Target, the YjzC-like protein from Geodermatophilus: MSADETQVFHPGQIVPRSGIYRCDGHDEDHAYESTDVAGHRFPPLPRGCRGEGWVLERATGHHRAR

Starting antibody Fv, numbered sequentially along each chain: VH: QVQLQESGPGLVKPSETLSLTCTVSGGPIISDEYLWGWIRQPPGKGLEWIGSIYQSVSTYYNPSLKSRVTISVDTSKNQFSLKMNSMTAADTAVYYCARDKLVPPPSGSSSFLSVFDYWGQGTLVTVSS VL: QSALTQPPSVSGAPGQRVAISCTGSSANISEDQYVHWYQQLPRTAPKLLIYGNSNRPSGVPDRFSGSQSGTSASLVITGLQPEDEADYFCQSIDADLLAAVFGTGTKVTVL

The two are predicted to dock like this:
């Protein structure tokens, strides 16, 4: 279920699809992972994440495309 | 203790824009722990989430209202605001501002629950000619 | 779009137990989709009563309790008091709509 396009999700946004997300910064920043559940809100970015948000790395569970 | 207070006009003409402000006291408006939300209640009816803003930049809106709503923050005044275009009689409601707290879930996932833990007193907005 | 469904009203005598149901779907009530409850006394703003299905904030009496099972949640008031006469709303996040959604509301009448 790789999405048709890469999308960046921001802290406090409602999670559209359960999965493992990574910081969208430089390669070193991609070590920051978040396990996020559809219908929750995305967490604040870790201090070391120089990106602006979270990018879906791997979906876990049901797809909730819109 | 955090307190929220709505301010703005009580009467808006049809097709005009509603503009409301919420003043936050007892704590900073920029926080990792909170979003700041607007919720409305038509007289004698239920509650509808309008949208929330995280810090000063990230806005999240109810898809049913997204096309005509803007929420913004003024950090120097510790305030956040609602603008809603194209008001109609159906938009007559009490408008509340509320603090939207991020709470860790019992499950241990990284994502957070969203809870409206403090509310302003509400302000009635009537849309009438 | 979809509201969480609640009975329009329930009633009980002082000291009795009342229960308020909140019925949703797997998109808005599940093991991952938690329910919060708000009390709205007449002519006042809503007040957080229960969060995360069953947690009481400081200052909420222990005669209020919440639970969740399947796609439904329940608020129970024991030892019903006259000051409990109010409207009660459940709330969750709908994972399909990507929005906070509230229940239709239940008026509790103390007889």
């Amino acid at each position: 279920m790789s999405a048709d396009e890469t999308q960046v999700f921001h802290p406090g946004q409602i999670v559209p699809r359960s999965g493992i997300y990574r910081c969208d910064g430089h390669d070193e920043d991609h070590a920051y992972e978040s396990t996020d559940v559809a219908g929750h809100r995305f967490p604040p970015l870790p201090r070391g994440c120089r990106g602006e948000g979270w990018v879906l790395e791997r979906a876990t569970g049901h797809h909730r495309a819109r | 203790q955090v307190q929220l207070q709505e301010s703005g006009p009580g009467l808006v003409k049809p097709s005009e824009t509603l503009s409301l402000t919420c003043t936050v006291s007892g704590g900073p408006i920029i926080s990792d722990e909170y979003l700041w939300g607007w919720i409305r209640q038509p007289p004698g009816k239920g509650l509808e989430w309008i949208g929330s803003i995280y810090q000063s930049v990230s806005t999240y809106y109810n898809p049913s209202l997204k096309s005509r709503v803007t929420i913004s923050v003024d950090t120097s005044k510790n305030q956040f605001s609602l603008k809603m275009n194209s008001m109609t009689a159906a938009d007559t409601a009490v408008y509340y501002c509320a603090r939207d707290k991020l709470v860790p879930p019992p499950s241990g996932s990284s994502s957070f629950l969203s809870v409206f833990d403090y509310w302003g007193q509400g302000t009635l907005v009537t849309v009438s000619s | 779009q979809s509201a969480l469904t609640q009975p329009p009203s329930v009633s009980g005598a002082p000291g009795q137990r009342v229960a308020i149901s909140c019925t949703g779907s797997s998109a808005n009530i599940s093991e991952d989709q938690y329910v919060h409850w708000y009390q709205q006394l007449p002519r006042t703003a809503p007040k957080l009563l229960i969060y995360g299905n069953s947690n009481r904030p400081s200052g909420v009496p222990d005669r209020f309790s919440g639970s969740q099972s399947g796609t439904s949640a329940s608020l129970v008031i024991t030892g019903l008091q006259p000051e409990d006469e109010a409207d009660y709303f459940c709330q969750s996040i709908d994972a399909d709509l990507l929005a906070a959604v509230f229940g239709t509301g239940t008026k509790v009448t103390v007889l």

Nothing here was measured: the structures were predicted, and every binding outcome was inferred from them.

The first design carried heavy S110W, in CDR-H3, where the serine lay against target S34 and T35 and made two hydrogen bonds to the T35 backbone. Relative to the starting Fv, which served as the template, the swap greatly weakened the predicted association. Tryptophan kept the packing and the backbone-to-backbone bond but lost the other bond, and its bulk probably sat poorly so close to the target strand.

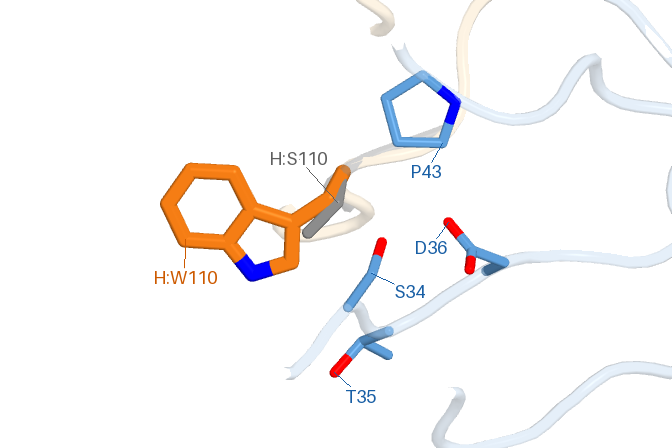
Heavy S110W near target S34, T35 and D36, with the old side chain gray, the new one orange and target residues blue. In every panel, a dashed line is a polar contact in that particular model; the text counts only contacts that most of the models share.

Light I93Y replaced a CDR-L3 isoleucine that rested on target I14 and G39. Carrying it, the binder was impaired in modelled binding. Tyrosine stayed on I14 and hydrogen-bonded to target R41 but left G39, suggesting that the long ring fitted this spot less well than a compact aliphatic group.

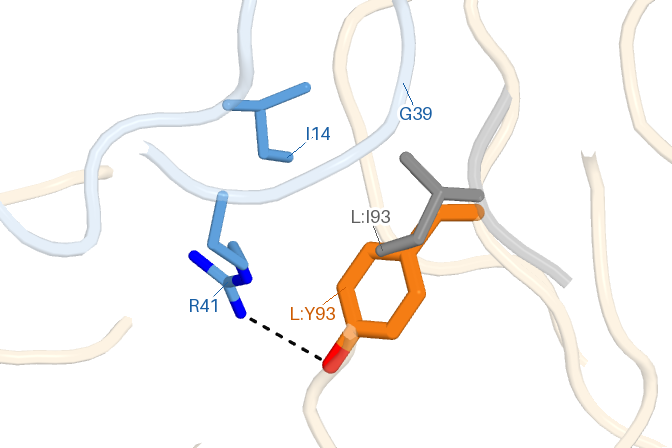
Light I93Y with target I14, G39 and R41.

Light I93V shortened the same isoleucine by one carbon. Under this swap, predicted affinity held steady, and the template was kept. Valine still reached both target I14 and G39, so a smaller branched side chain appeared to suffice.

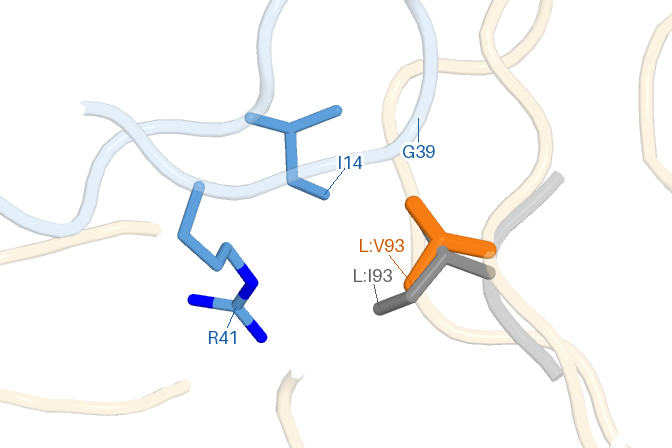
Light I93V beside target I14, G39 and R41.

Light L98F changed the CDR-L3 leucine that touched target I14 and P16. Checked in silico, it looked like a major downgrade. The binder shifted, and phenylalanine ended up against target H26, P46, R47 and G48. The ring may have been too large for the leucine's place in the original arrangement.

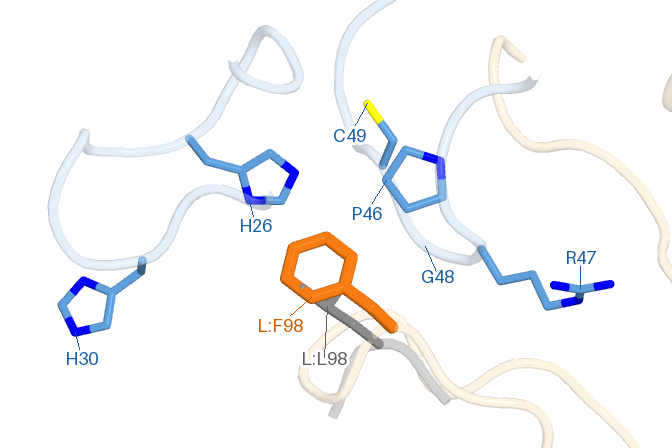
Light L98F near target H26, P46, R47 and G48, with the old binder laid onto the new pose.

Heavy S114A removed a CDR-H3 hydroxyl from a serine that hydrogen-bonded to target R41 and lay against it. Modelled in complex, the variant seemed a far weaker binder than the template. It could not be placed reliably on the target. Alanine cannot make the side-chain hydrogen bond, which probably helped hold the arginine in position.

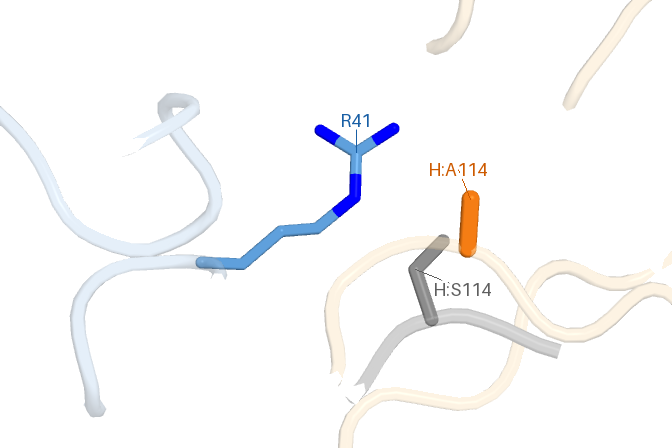
Heavy S114A and target R41, with the variant laid onto the template's pose.

Heavy S111K altered a closely engaged CDR-H3 serine, which nestled against target D36 and H40 and hydrogen-bonded to D36, H40 and the V37 backbone. The swap sharply weakened the predicted association, and no trustworthy binding arrangement emerged. A long, charged lysine presumably could neither fit the space nor reproduce serine's short-range bonds.

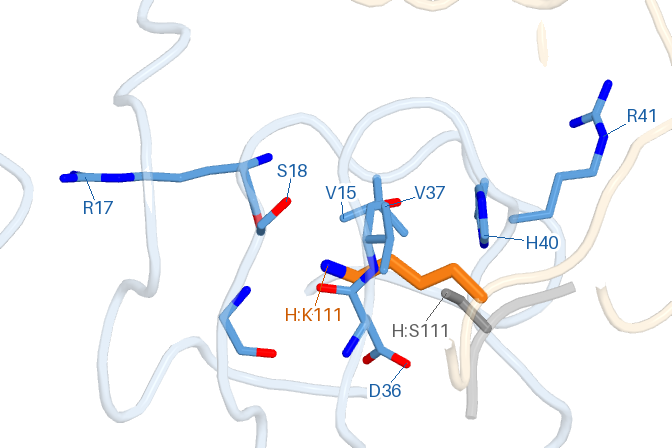
Heavy S111K among target D36, V37, H40 and R41, with the variant laid onto the template's pose.

Heavy D100Y put an aromatic ring in place of the CDR-H3 aspartate that formed a salt bridge with target R41. With it, the binder was severely impaired in computed binding, and its position on the target became uncertain. Lost charge, added bulk or both could have been responsible.

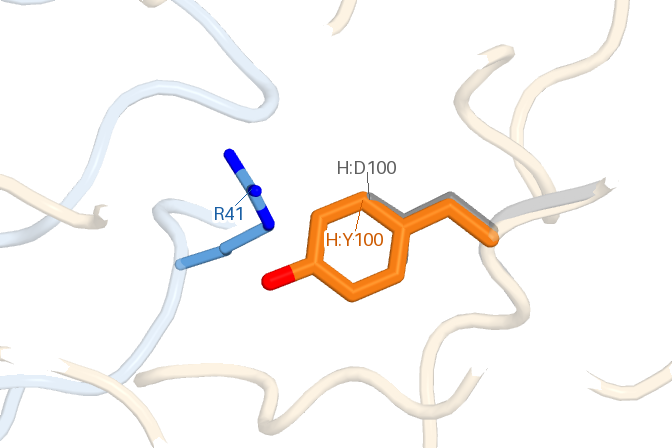
Heavy D100Y and target R41, with the variant superposed on the template's pose.

Heavy D100N exchanged that same partner of target R41 for a neutral residue of nearly identical shape. Predicted affinity fell steeply, again with no dependable model of the complex. Since preserving size did not help, the negative charge was most likely what both swaps lacked.

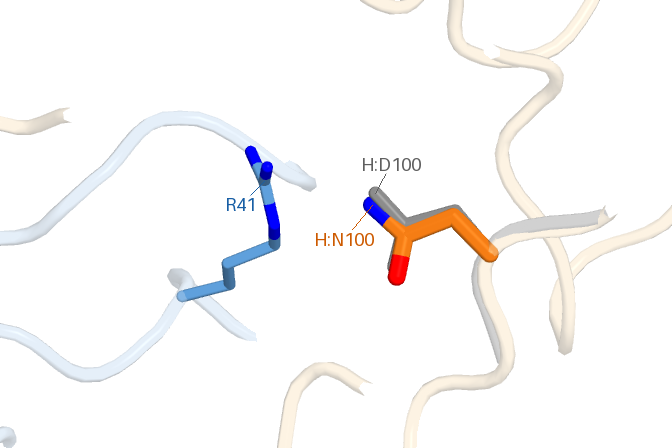
Heavy D100N and target R41, with the variant superposed on the template's pose.

Heavy L35N made a CDR-H1 position polar where leucine had leaned on target G12 and R41. In silico, it looked like a downgrade. Asparagine hydrogen-bonded to the G12 backbone but no longer touched R41, and heavy Y60 lost its bond to target P11. The new polar contact apparently did not repay those losses.

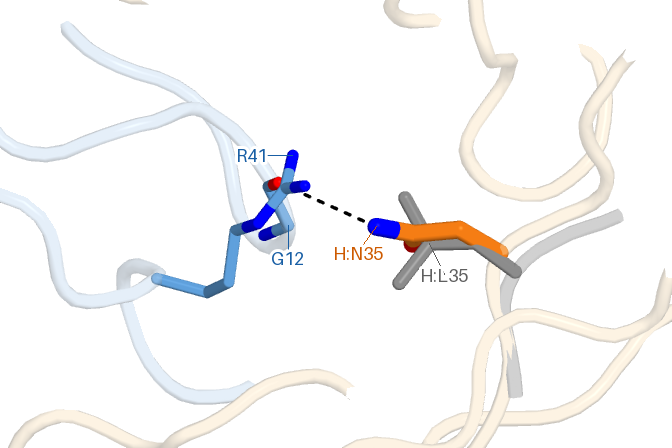
Heavy L35N with target G12 and R41.

Light A100E introduced an acid in CDR-L3, where alanine had only grazed target I14. In the modelled complex, the variant seemed a stronger binder, and it became the template. Glutamate formed a salt bridge with target R41, giving the arginine a second acidic partner alongside heavy D100. That pairing probably outweighed the small losses of packing at target I14 and P44.

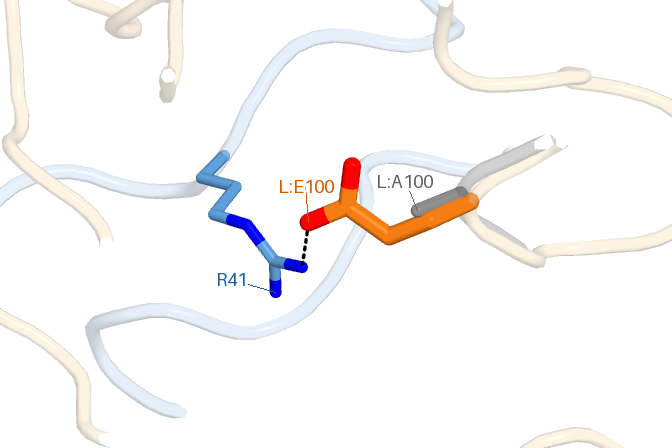
Light A100E with target R41.

Heavy F112Y added a hydroxyl to a CDR-H3 phenylalanine that sat on target P43 and bonded backbone to backbone with target R41. Relative to the new template, it did not appreciably alter the predicted association and was not carried forward. Tyrosine kept both contacts, so the ring and main chain seemed to do the work.

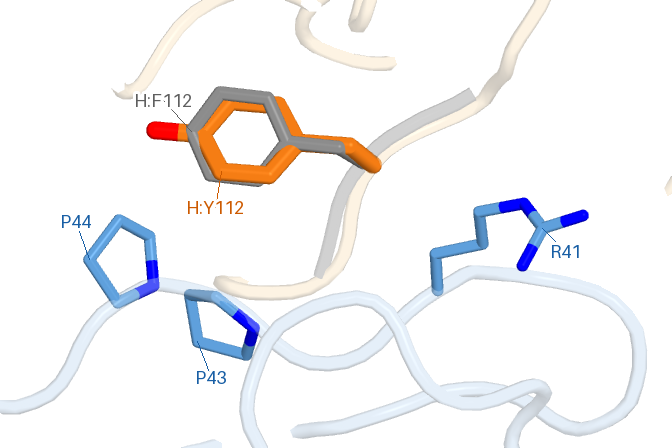
Heavy F112Y beside target R41, P43 and P44.

Light D96E lengthened the CDR-L3 aspartate that was salt-bridged to target R64. Carrying it, the binder was essentially unchanged in computed binding, and the template stayed. Glutamate made no lasting contact with the target, which suggested that the bridge to R64, near the target's C-terminus, contributed little.

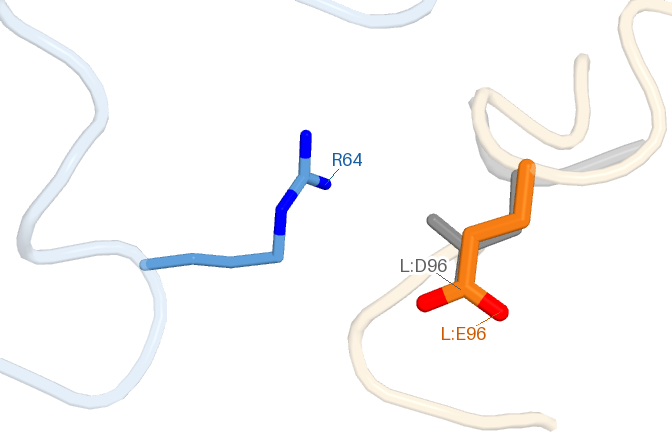
Light D96E with target R64.

Heavy S114G stripped the side chain from the CDR-H3 serine that hydrogen-bonded to target R41. Under this swap, predicted affinity went down. Glycine hardly reached R41, and heavy L35 also lost contact with it. As with alanine, the missing hydroxyl was the likely cause. The drop was milder, but this template also carried light E100, so the two swaps were not directly comparable.

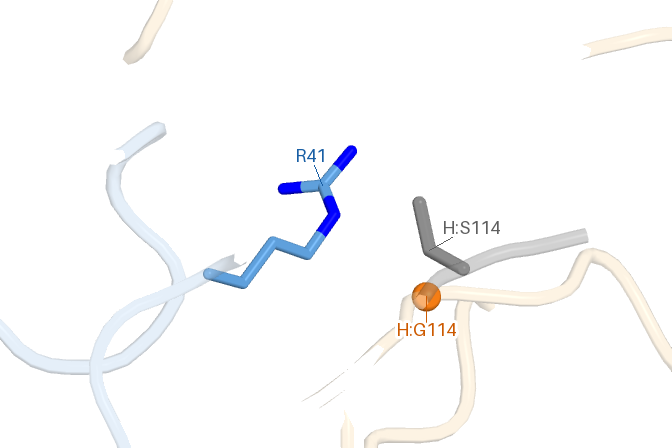
Heavy S114G with target R41.

Heavy Y60R replaced a CDR-H2 tyrosine that covered target G12 and Q13 and hydrogen-bonded to the P11 backbone. Checked computationally, it looked like a large downgrade. Arginine retained only the Q13 contact. Losing the flat ring and its hydrogen bond probably loosened this side of the interface, and a positive charge near target R41 may have added to the cost.

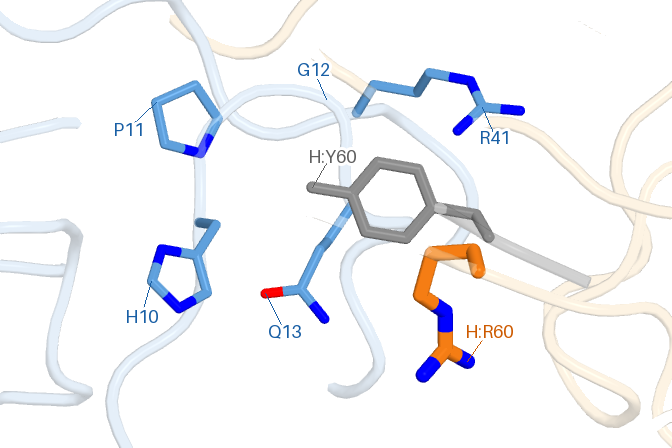
Heavy Y60R near target P11, G12, Q13 and R41.

Heavy S110D placed an acid at the CDR-H3 serine that touched target S34 and T35 and bonded twice to the T35 backbone. The modelled variant seemed a stronger binder and became the template, with light A100E retained. Aspartate kept both hydrogen bonds, unlike tryptophan, and still lay against S34, though no longer against T35. A short polar side chain appeared to suit the strand, but the contacts did not explain the advantage over serine.

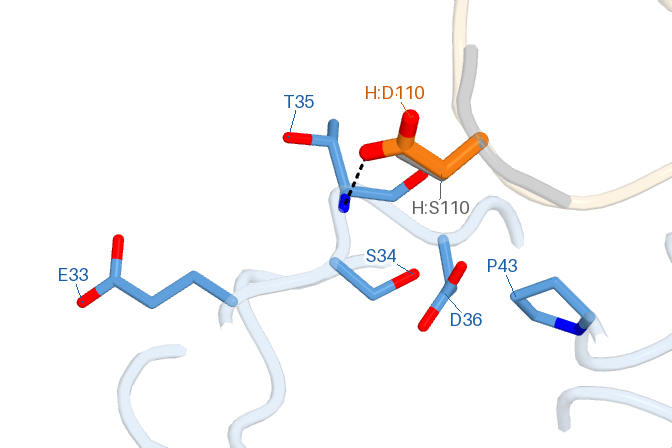
Heavy S110D alongside target S34, T35 and D36.

Light D32E extended a CDR-L1 aspartate whose backbone hydrogen-bonded to target H40. Relative to the updated template, it left the predicted association about the same and was not kept. Glutamate preserved the bond and added a contact with target V37. Because the bond came from the main chain, side-chain length probably mattered little.

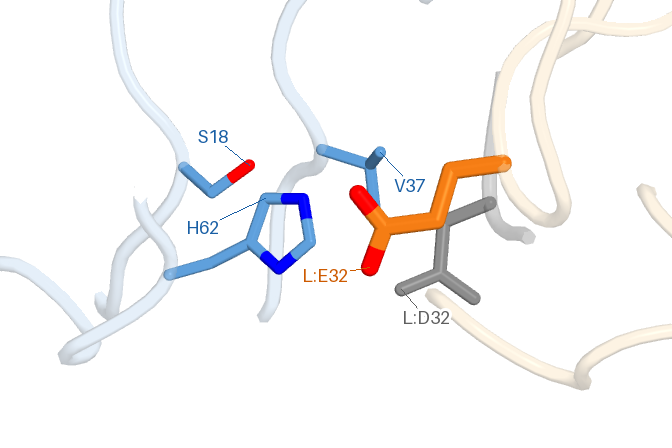
Light D32E near target S18, V37 and H62.

Heavy Y54H put a smaller ring in place of the CDR-H2 tyrosine resting on target P11. With it, the binder was about unchanged in modelled binding, so the template stood. Histidine touched P11 and G12 and hydrogen-bonded to the P11 backbone, while light Q33 lost contact with target A38. Either ring seemed adequate here.

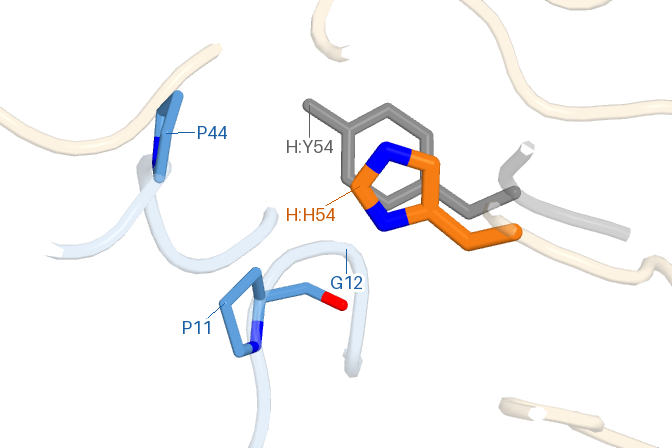
Heavy Y54H with target P11 and G12.

The best design overall was light A100E + heavy S110D, predicted with a confident interface to bind far better than the starting Fv. Its sequence was: VH: QVQLQESGPGLVKPSETLSLTCTVSGGPIISDEYLWGWIRQPPGKGLEWIGSIYQSVSTYYNPSLKSRVTISVDTSKNQFSLKMNSMTAADTAVYYCARDKLVPPPSGSDSFLSVFDYWGQGTLVTVSS VL: QSALTQPPSVSGAPGQRVAISCTGSSANISEDQYVHWYQQLPRTAPKLLIYGNSNRPSGVPDRFSGSQSGTSASLVITGLQPEDEADYFCQSIDADLLAEVFGTGTKVTVL

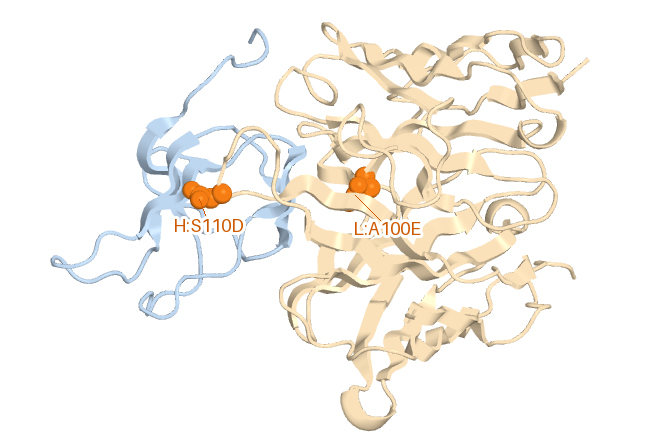
The whole final complex, with the target pale blue, the binder pale orange and the side chains that differ from the start as orange spheres.

Above all, the predictions favored a binder built around target R41, with acids at heavy 100 and light 100, a serine hydroxyl at heavy 114 and leucine at heavy 35. Along target S34 to H40, they favored short polar side chains in CDR-H3: aspartate at heavy 110 and serine at heavy 111. Target P11 to Q13 was best met by tyrosine at heavy 60, and the patch of target I14, P16 and G39 by compact aliphatics, isoleucine or valine at light 93 and leucine at light 98.

Conservative swaps at heavy 54, heavy 112, light 32 and light 96 made little predicted difference. The changes to avoid, by the same models, were removing the charge, hydroxyl or packing around target R41, putting large side chains at heavy 110 or 111, putting aromatic rings at light 93 or 98, and trading heavy Y60 for arginine. An added hydrogen bond did not help when it came at the expense of existing packing.